# Nanobody variants against a NIL domain-containing protein

The target is a NIL domain-containing protein from Cyanophyceae.

Target sequence: MPNVTQTETKIEIEFPCLPLAVYREIAAHLCQVKGVHVELVTQTSPEFDYHQSQIKSLYISWQPDSDSQRIQQILGYYQNRYHNS

Starting nanobody, numbered sequentially along the chain: QVQLQESGGGLVQAGGSLRLSCTTSGFTFSRNALSWFRQAPGEEREFVGAIQVQVGLYDYADSVEGRFTISRDNAKNTFYLQMNSLKTEDTAVYYCARADRIIFGGTSPSYYDVWGQGTQVTVSS

Folding the sequences together gives this model.
């Protein structure tokens, strides 16, 4: 089965209502893991709402040999830190 | 084609327990966010809990935390909602739903693109 199984895993993660600075922090932390690539997806509103996040989501991809446990640890940290109780 | 089917609903006394199942097909189970919602008559769908399957992280609504537990069986393509210490206010139609992305803290039904038909849970006093 040539090339049916791609080596890259991709997910999109949204943290509703987080500011740009926090999204940049999350992205920088994830990019420390070898093989991880992160894109910030911007909001596409025709009107800017300064009460809303400018970032819609993170588009995260990694290689099969990337440390997926570390990726989970990083994401779990931010889920817990920004999850209301 | 992505499909979800709930089962396990029924009538149960307050304080009792019930386990719901959601059988999935047509997608790789481990790559999706899977969630439970519920809807009482005349109300909007309410988030119950979710698992972000690719990363193995769980989220629960405050109203059910500590009483409800989501689990999964990847071999059976099924995820579960274990409901303990049931209250009459838990009476609702329960739905499972799928999203193709992970949403931390997001409770809107609009994030989910595939839904089951629902299973009725009735809690009597």
């Amino acid at each position: 089965m040539p090339n049916v199984t791609q080596t890259e895993t991709k997910i999109e993660i949204e943290f509703p209502c987080l500011p740009l600075a926090v999204y940049r922090e999350i992205a920088a932390h994830l990019c420390q893991v070898k093989g991880v690539h992160v894109e910030l997806v911007t909001q596409t509103s025709p009107e800017f709402d300064y009460h809303q996040s400018q970032i819609k989501s993170l588009y995260i991809s990694w290689q099969p040999d990337s440390d997926s446990q570390r990726i989970q640890q990083i994401l779990g940290y931010y889920q817990n830190r920004y999850h209301n109780s | 084609q992505v499909q979800l089917q709930e089962s396990g609903g029924g009538l149960v006394q307050a304080g009792g327990s019930l386990r719901l199942s959601c059988t999935t097909s047509g997608f790789t189970f481990s790559r999706n966010a899977l969630s439970w919602f519920r809807q009482a008559p005349g109300e909007e769908r309410e988030f119950v809990g979710a698992i972000q399957v690719q990363v193995g992280l769980y989220d629960y609504a405050d109203s059910v935390e500590g009483r409800f537990t989501i689990s999964r069986d990847n071999a059976k393509n099924t995820f579960y909602l274990q409901m303990n210490s049931l209250k009459t206010e838990d009476t609702a139609v329960y739905y499972c739903a799928r999203a193709d992305r992970i949403i931390f803290g997001g409770t809107s039904p609009s994030y989910y693109d595939v839904w089951g038909q629902g299973t009725q849970v009735t809690v009597s006093s």

All structures here are computed, and every effect on binding is judged from those predictions rather than measured.

## Y58->N

The predicted effect of Y58->N, in the binder's CDR2, is an increase in binding. Tyrosine and asparagine both hydrogen-bond to target Q79 through the backbone, so that contact does not need the ring. Binder D59 now rests against target Q79, while binder Q54 loses target W62, and binder R101 and I102 lose their packing and backbone bond, respectively, to target E12. These mixed shifts do not clearly explain the gain. The design becomes the baseline.

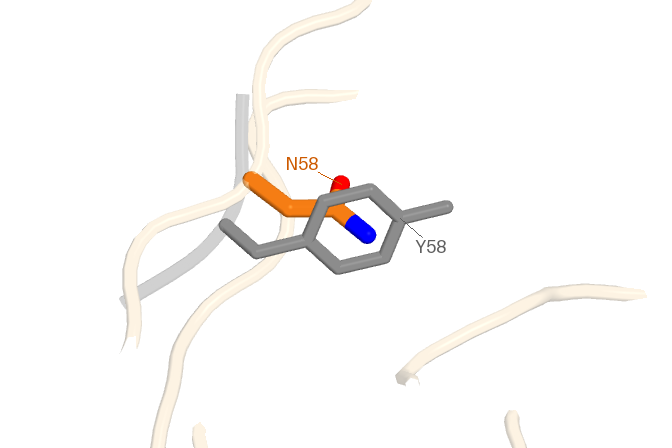
Y58->N, with the old side chain gray and the new one orange; target residues, blue in close-ups, are too distant to be drawn here. In every panel, a dashed line is a polar contact in that particular model; the discussion ignores those that don't recur across predictions.

## F104->I

With F104->I engineered into CDR3, the target is expected to find the nanobody a tighter partner. Isoleucine keeps phenylalanine's contacts with target I13, F15, L75 and Q79, and its backbone bond to target E14. Binder I102 regains its backbone bond to target E12, while binder V55 loses one to target Q72. The smaller hydrophobic side chain may let CDR3 settle better along the target strand. I104 joins N58 in the baseline.

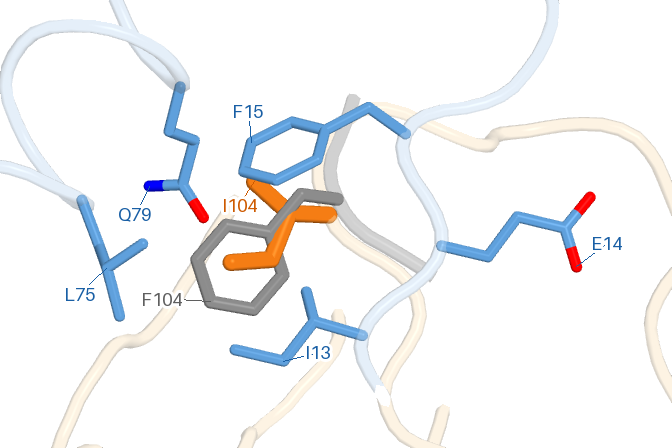
F104->I among target I13, E14, F15, L75 and Q79.

## R101->L

Our model suggests that R101->L, in CDR3, greatly hinders recognition of the target. Arginine lies against target E14 and forms a salt bridge with it. Leucine touches target E12, I13 and E14 but offers the glutamates no complementary charge, which probably outweighs the wider contact. Binder I102 also picks up target I11, and binder I104 loses target L75. The baseline keeps R101.

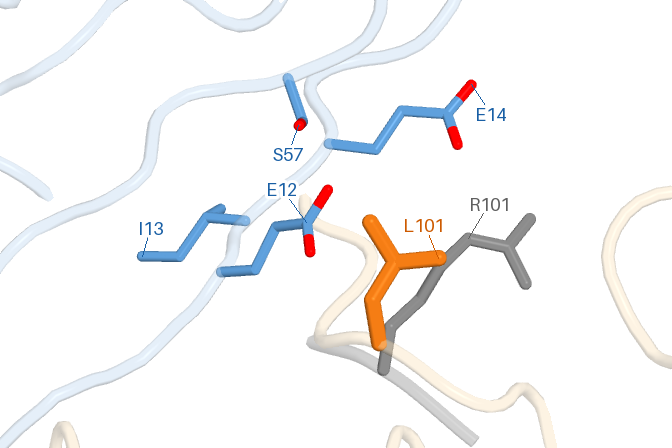
R101->L beside target E12, I13, E14 and S57.

## R101->N

For R101->N, the computed change in binding is a decrease. Asparagine sits against target E12 and E14 and replaces the salt bridge to E14 with a hydrogen bond. The loss is milder than with leucine, suggesting that a neutral polar group recovers part of what the positive charge provides. Arginine stays.

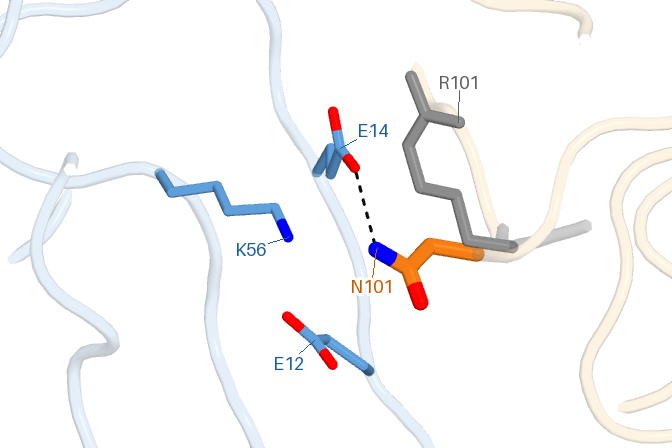
R101->N with target E12, E14 and K56.

## V55->N

If V55->N is built into CDR2, the nanobody is predicted to be a far looser partner. Valine makes a hydrophobic contact with L75 on a target helix. The variant cannot be placed reliably on the target, so its contacts are unknown. One plausible cause is the cost of burying a polar amide against a nonpolar surface. The baseline is unchanged.

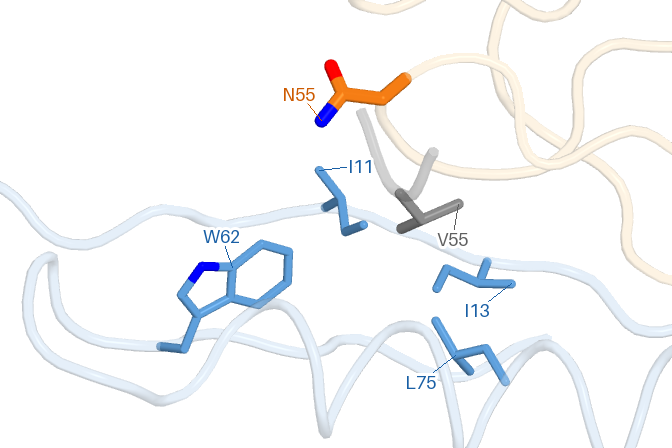
V55->N laid onto the baseline's pose, with target I11, I13, W62 and L75.

## G56->H

The model suggests that G56->H, in CDR2, has little effect on recognition. Histidine preserves glycine's backbone hydrogen bond to target Q72 and adds packing against the same residue. There appears to be room for the ring, but little to gain from leaning it on a flexible polar side chain. G56 is retained.

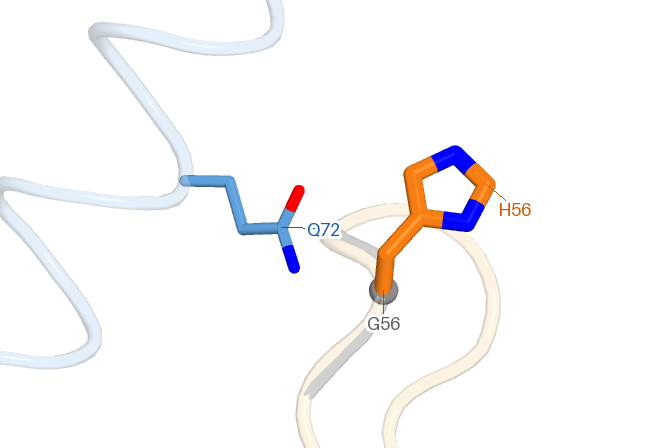
G56->H next to target Q72.

## D59->Q

Predicted binding is about the same after D59->Q in CDR2. Aspartate rests against target Q79 and hydrogen-bonds to target H83, whereas glutamine only grazes Q79. Since the bond to H83 disappears at no clear cost, it probably contributes little, perhaps because water can satisfy both partners. The baseline keeps D59.

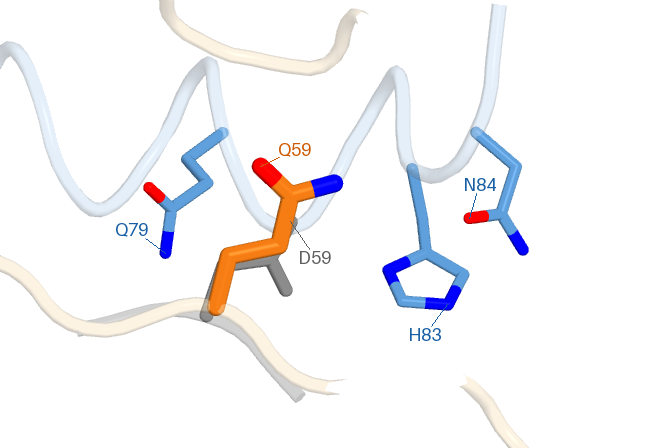
D59->Q near target Q79, H83 and N84.

## V55->Q

With V55->Q, the target is expected to find the binder a much looser partner. Valine's contact with target L75 gives way to a complex too uncertain to interpret. Glutamine is longer than asparagine yet also fares badly, which points to polarity, or the loss of valine's compact branched shape, more than to reach. V55 stays.

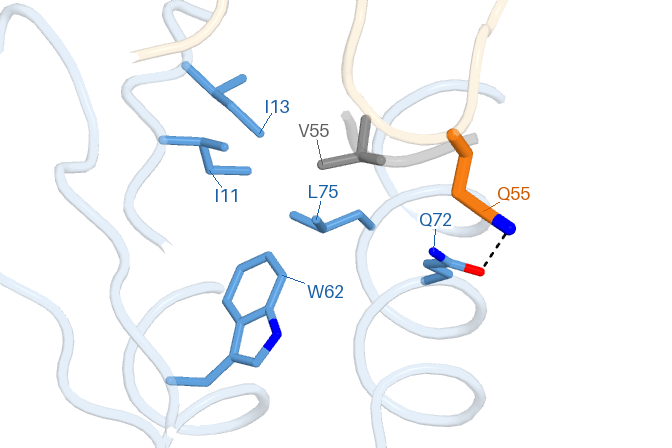
V55->Q with target I11, I13, W62, Q72 and L75.

## R31->N

Our model suggests that R31->N, in CDR1, leaves recognition essentially as it is. Arginine makes only glancing contact with target K10, and asparagine lies against target I11 instead. Removing a positive charge near a lysine might seem helpful, but the exchange brings no evident advantage and is not carried forward.

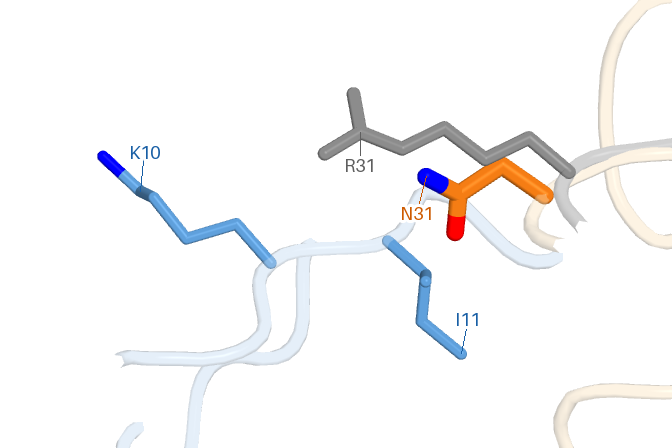
R31->N beside target K10 and I11.

## Q54->A

The computed result of Q54->A, in CDR2, is an increase in binding. Glutamine presses against target T9 and I11, while alanine just brushes target I11 and W62. Reduced contact does not itself explain the gain. Possibly a methyl group suits these hydrophobic neighbours better than a flexible amide that must shed water to fit. The baseline now carries A54, N58 and I104.

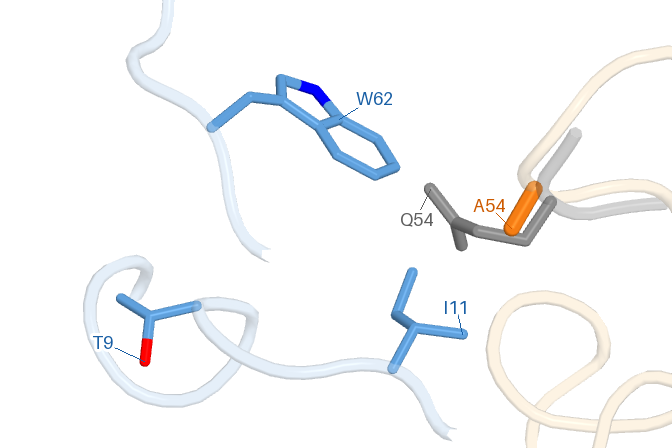
Q54->A with target T9, I11 and W62.

## G56->I

Engineering G56->I into this baseline is predicted to make it a looser partner. The backbone hydrogen bond to target Q72 persists and isoleucine adds no packing, so the contacts leave the loss unexplained. Because histidine is tolerated on the previous baseline, the trouble may be isoleucine's branching next to the backbone more than size alone. Glycine remains.

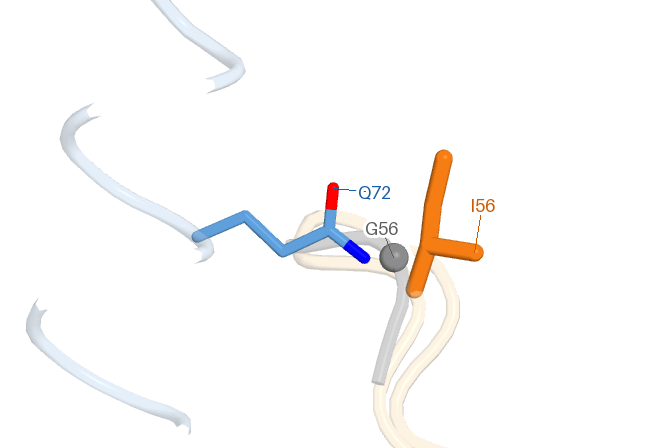
G56->I next to target Q72.

## I103->Y

The model suggests that I103->Y, in CDR3, severely hinders recognition. Isoleucine lies across target E14 and P16, but tyrosine keeps only E14. Binder R101 also stops packing against target E14, gains a salt bridge to target E12 and comes close to the like charge of target K56. Losing the nonpolar contact with proline and disturbing the arginine may both contribute. I103 is kept.

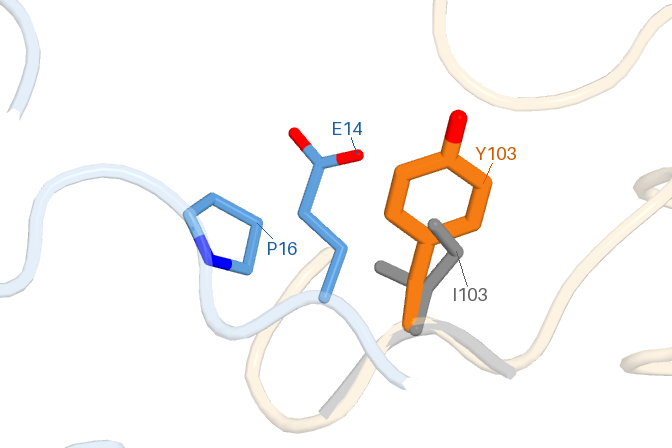
I103->Y with target E14 and P16.

## R31->Q

For R31->Q, the predicted change in binding is a decrease. In place of arginine's faint contact with target K10, glutamine hydrogen-bonds to that residue's backbone and rests against target I11. These contacts look favorable and do not account for the result, a reminder that an added hydrogen bond need not improve a design. The baseline keeps R31.

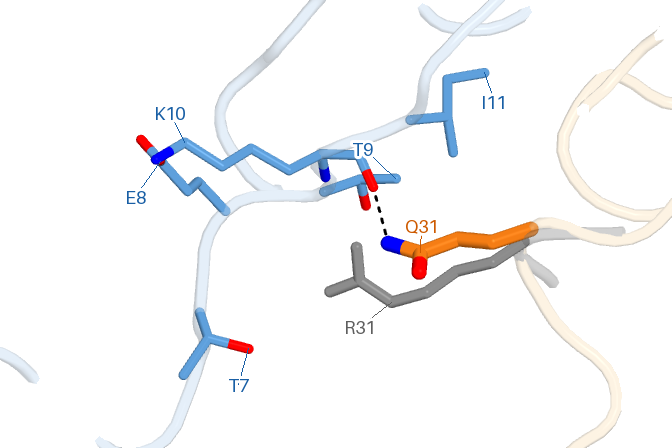
R31->Q alongside target T7, E8, T9, K10 and I11.

## I103->A

If I103->A is introduced, the target is expected to find the nanobody a far looser partner. Alanine scarcely reaches target E14 and P16, both of which isoleucine covers. Together with the tyrosine design, this suggests that the position needs a hydrophobic side chain shaped to meet P16, which neither a methyl group nor a large phenol manages well. Isoleucine stays.

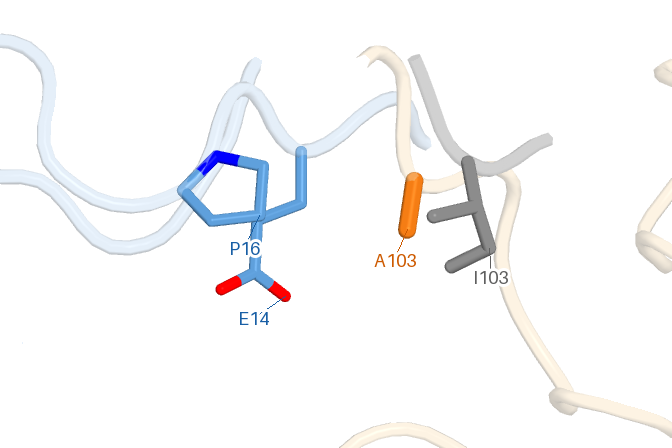
I103->A with target E14 and P16.

## D59->Q on the A54 baseline

Our model suggests that D59->Q, now in the presence of binder A54, makes little difference to recognition. Glutamine again gives up the hydrogen bond to target H83 and keeps only a light touch on target Q79. The agreement between the two backgrounds supports the view that these contacts are dispensable. The substitution is not adopted.

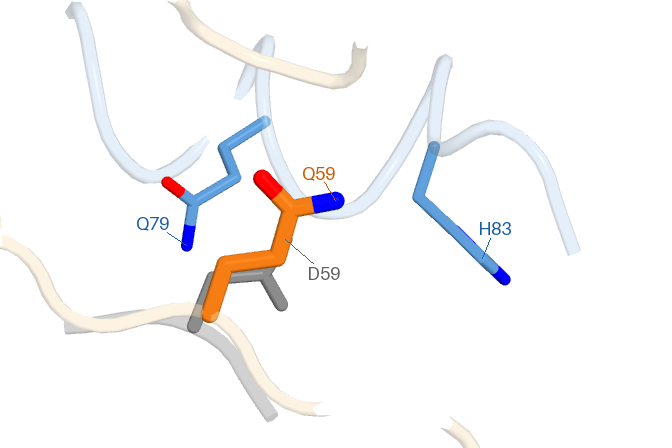
D59->Q near target Q79 and H83.

## S30->Q

Computed binding shows no clear change for S30->Q in CDR1. Serine only skims target I11, and glutamine finds no consistent partner on the target. The position probably lies at the rim of the interface, where either polar side chain can face water. S30 remains in the baseline.

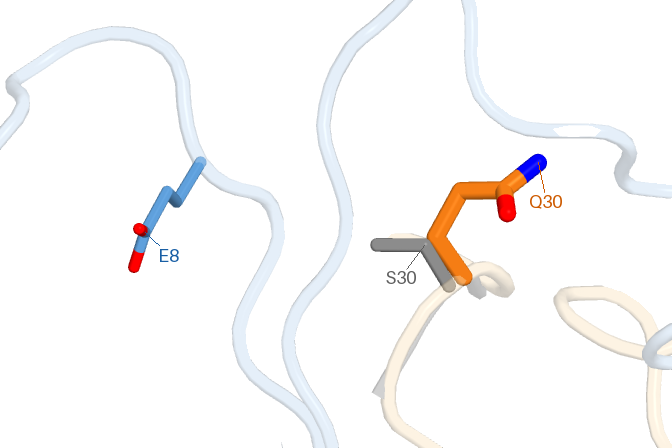
S30->Q with target E8.

## R31->N on the A54 baseline

With R31->N added alongside binder A54, the nanobody is predicted to be a looser partner. As before, a marginal contact with target K10 is exchanged for packing against target I11, so the contacts do not explain why a previously neutral substitution now costs something. Binder positions 31 and 54 both lie near target I11 and might influence each other, though variation between predictions is also possible. R31 stays.

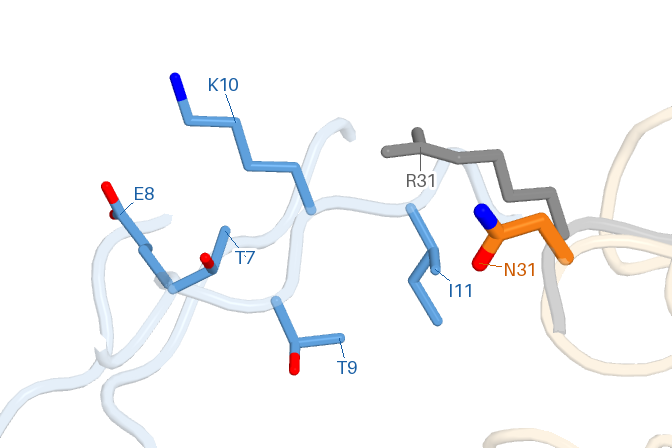
R31->N alongside target T7, E8, T9, K10 and I11.

## The design with Q54->A, Y58->N and F104->I

The best design of the series combines these three substitutions. Its predicted binding is far better than that of the starting nanobody, and its interface is modelled with moderate confidence.

Final sequence: QVQLQESGGGLVQAGGSLRLSCTTSGFTFSRNALSWFRQAPGEEREFVGAIQVAVGLNDYADSVEGRFTISRDNAKNTFYLQMNSLKTEDTAVYYCARADRIIIGGTSPSYYDVWGQGTQVTVSS

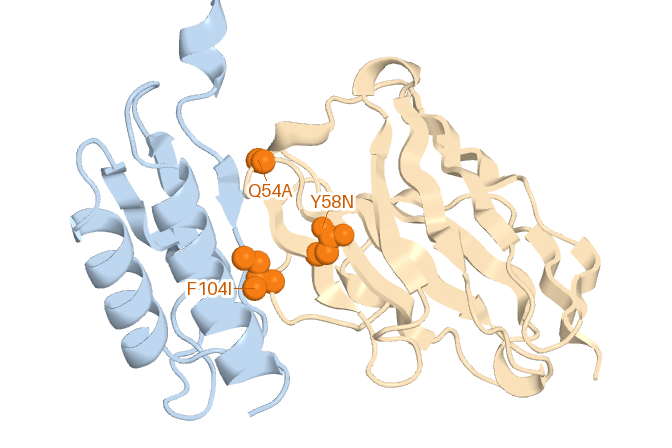
The whole final complex, with the target pale blue, the binder pale orange and the side chains from Q54->A, Y58->N and F104->I as orange spheres.

## What this target wants from a binder

The predictions favor a CDR3 that pairs with the target backbone, with binder I102 bonding to target E12 and E14, and binder I104 to target E14. At binder position 101 they favor arginine, whose charge complements target E14, over asparagine and especially leucine. Three isoleucines supply hydrophobic packing: I102 against target I13, I103 against target E14 and P16, and I104 against target I13, F15, L75 and Q79. Isoleucine ranks above phenylalanine at 104 and far above tyrosine or alanine at 103. Binder Y111 also meets target P16, though it is not varied here.

In CDR2, the predictions favor hydrophobic contact with target L75, supplied by binder V55 and the unvaried L57, along with backbone hydrogen bonds from binder G56 to target Q72 and from binder N58 to target Q79. The smaller side chains tried are preferred at 54 and 58, namely alanine and asparagine. Position 56 accepts glycine or histidine, and 59 accepts aspartate or glutamine.

The main things to avoid in the binder are a polar amide at 55, loss of the charge at 101, a much smaller or bulkier residue at 103 and, less severely, isoleucine at 56. None of the CDR1 substitutions improves predicted binding, even when it adds contacts.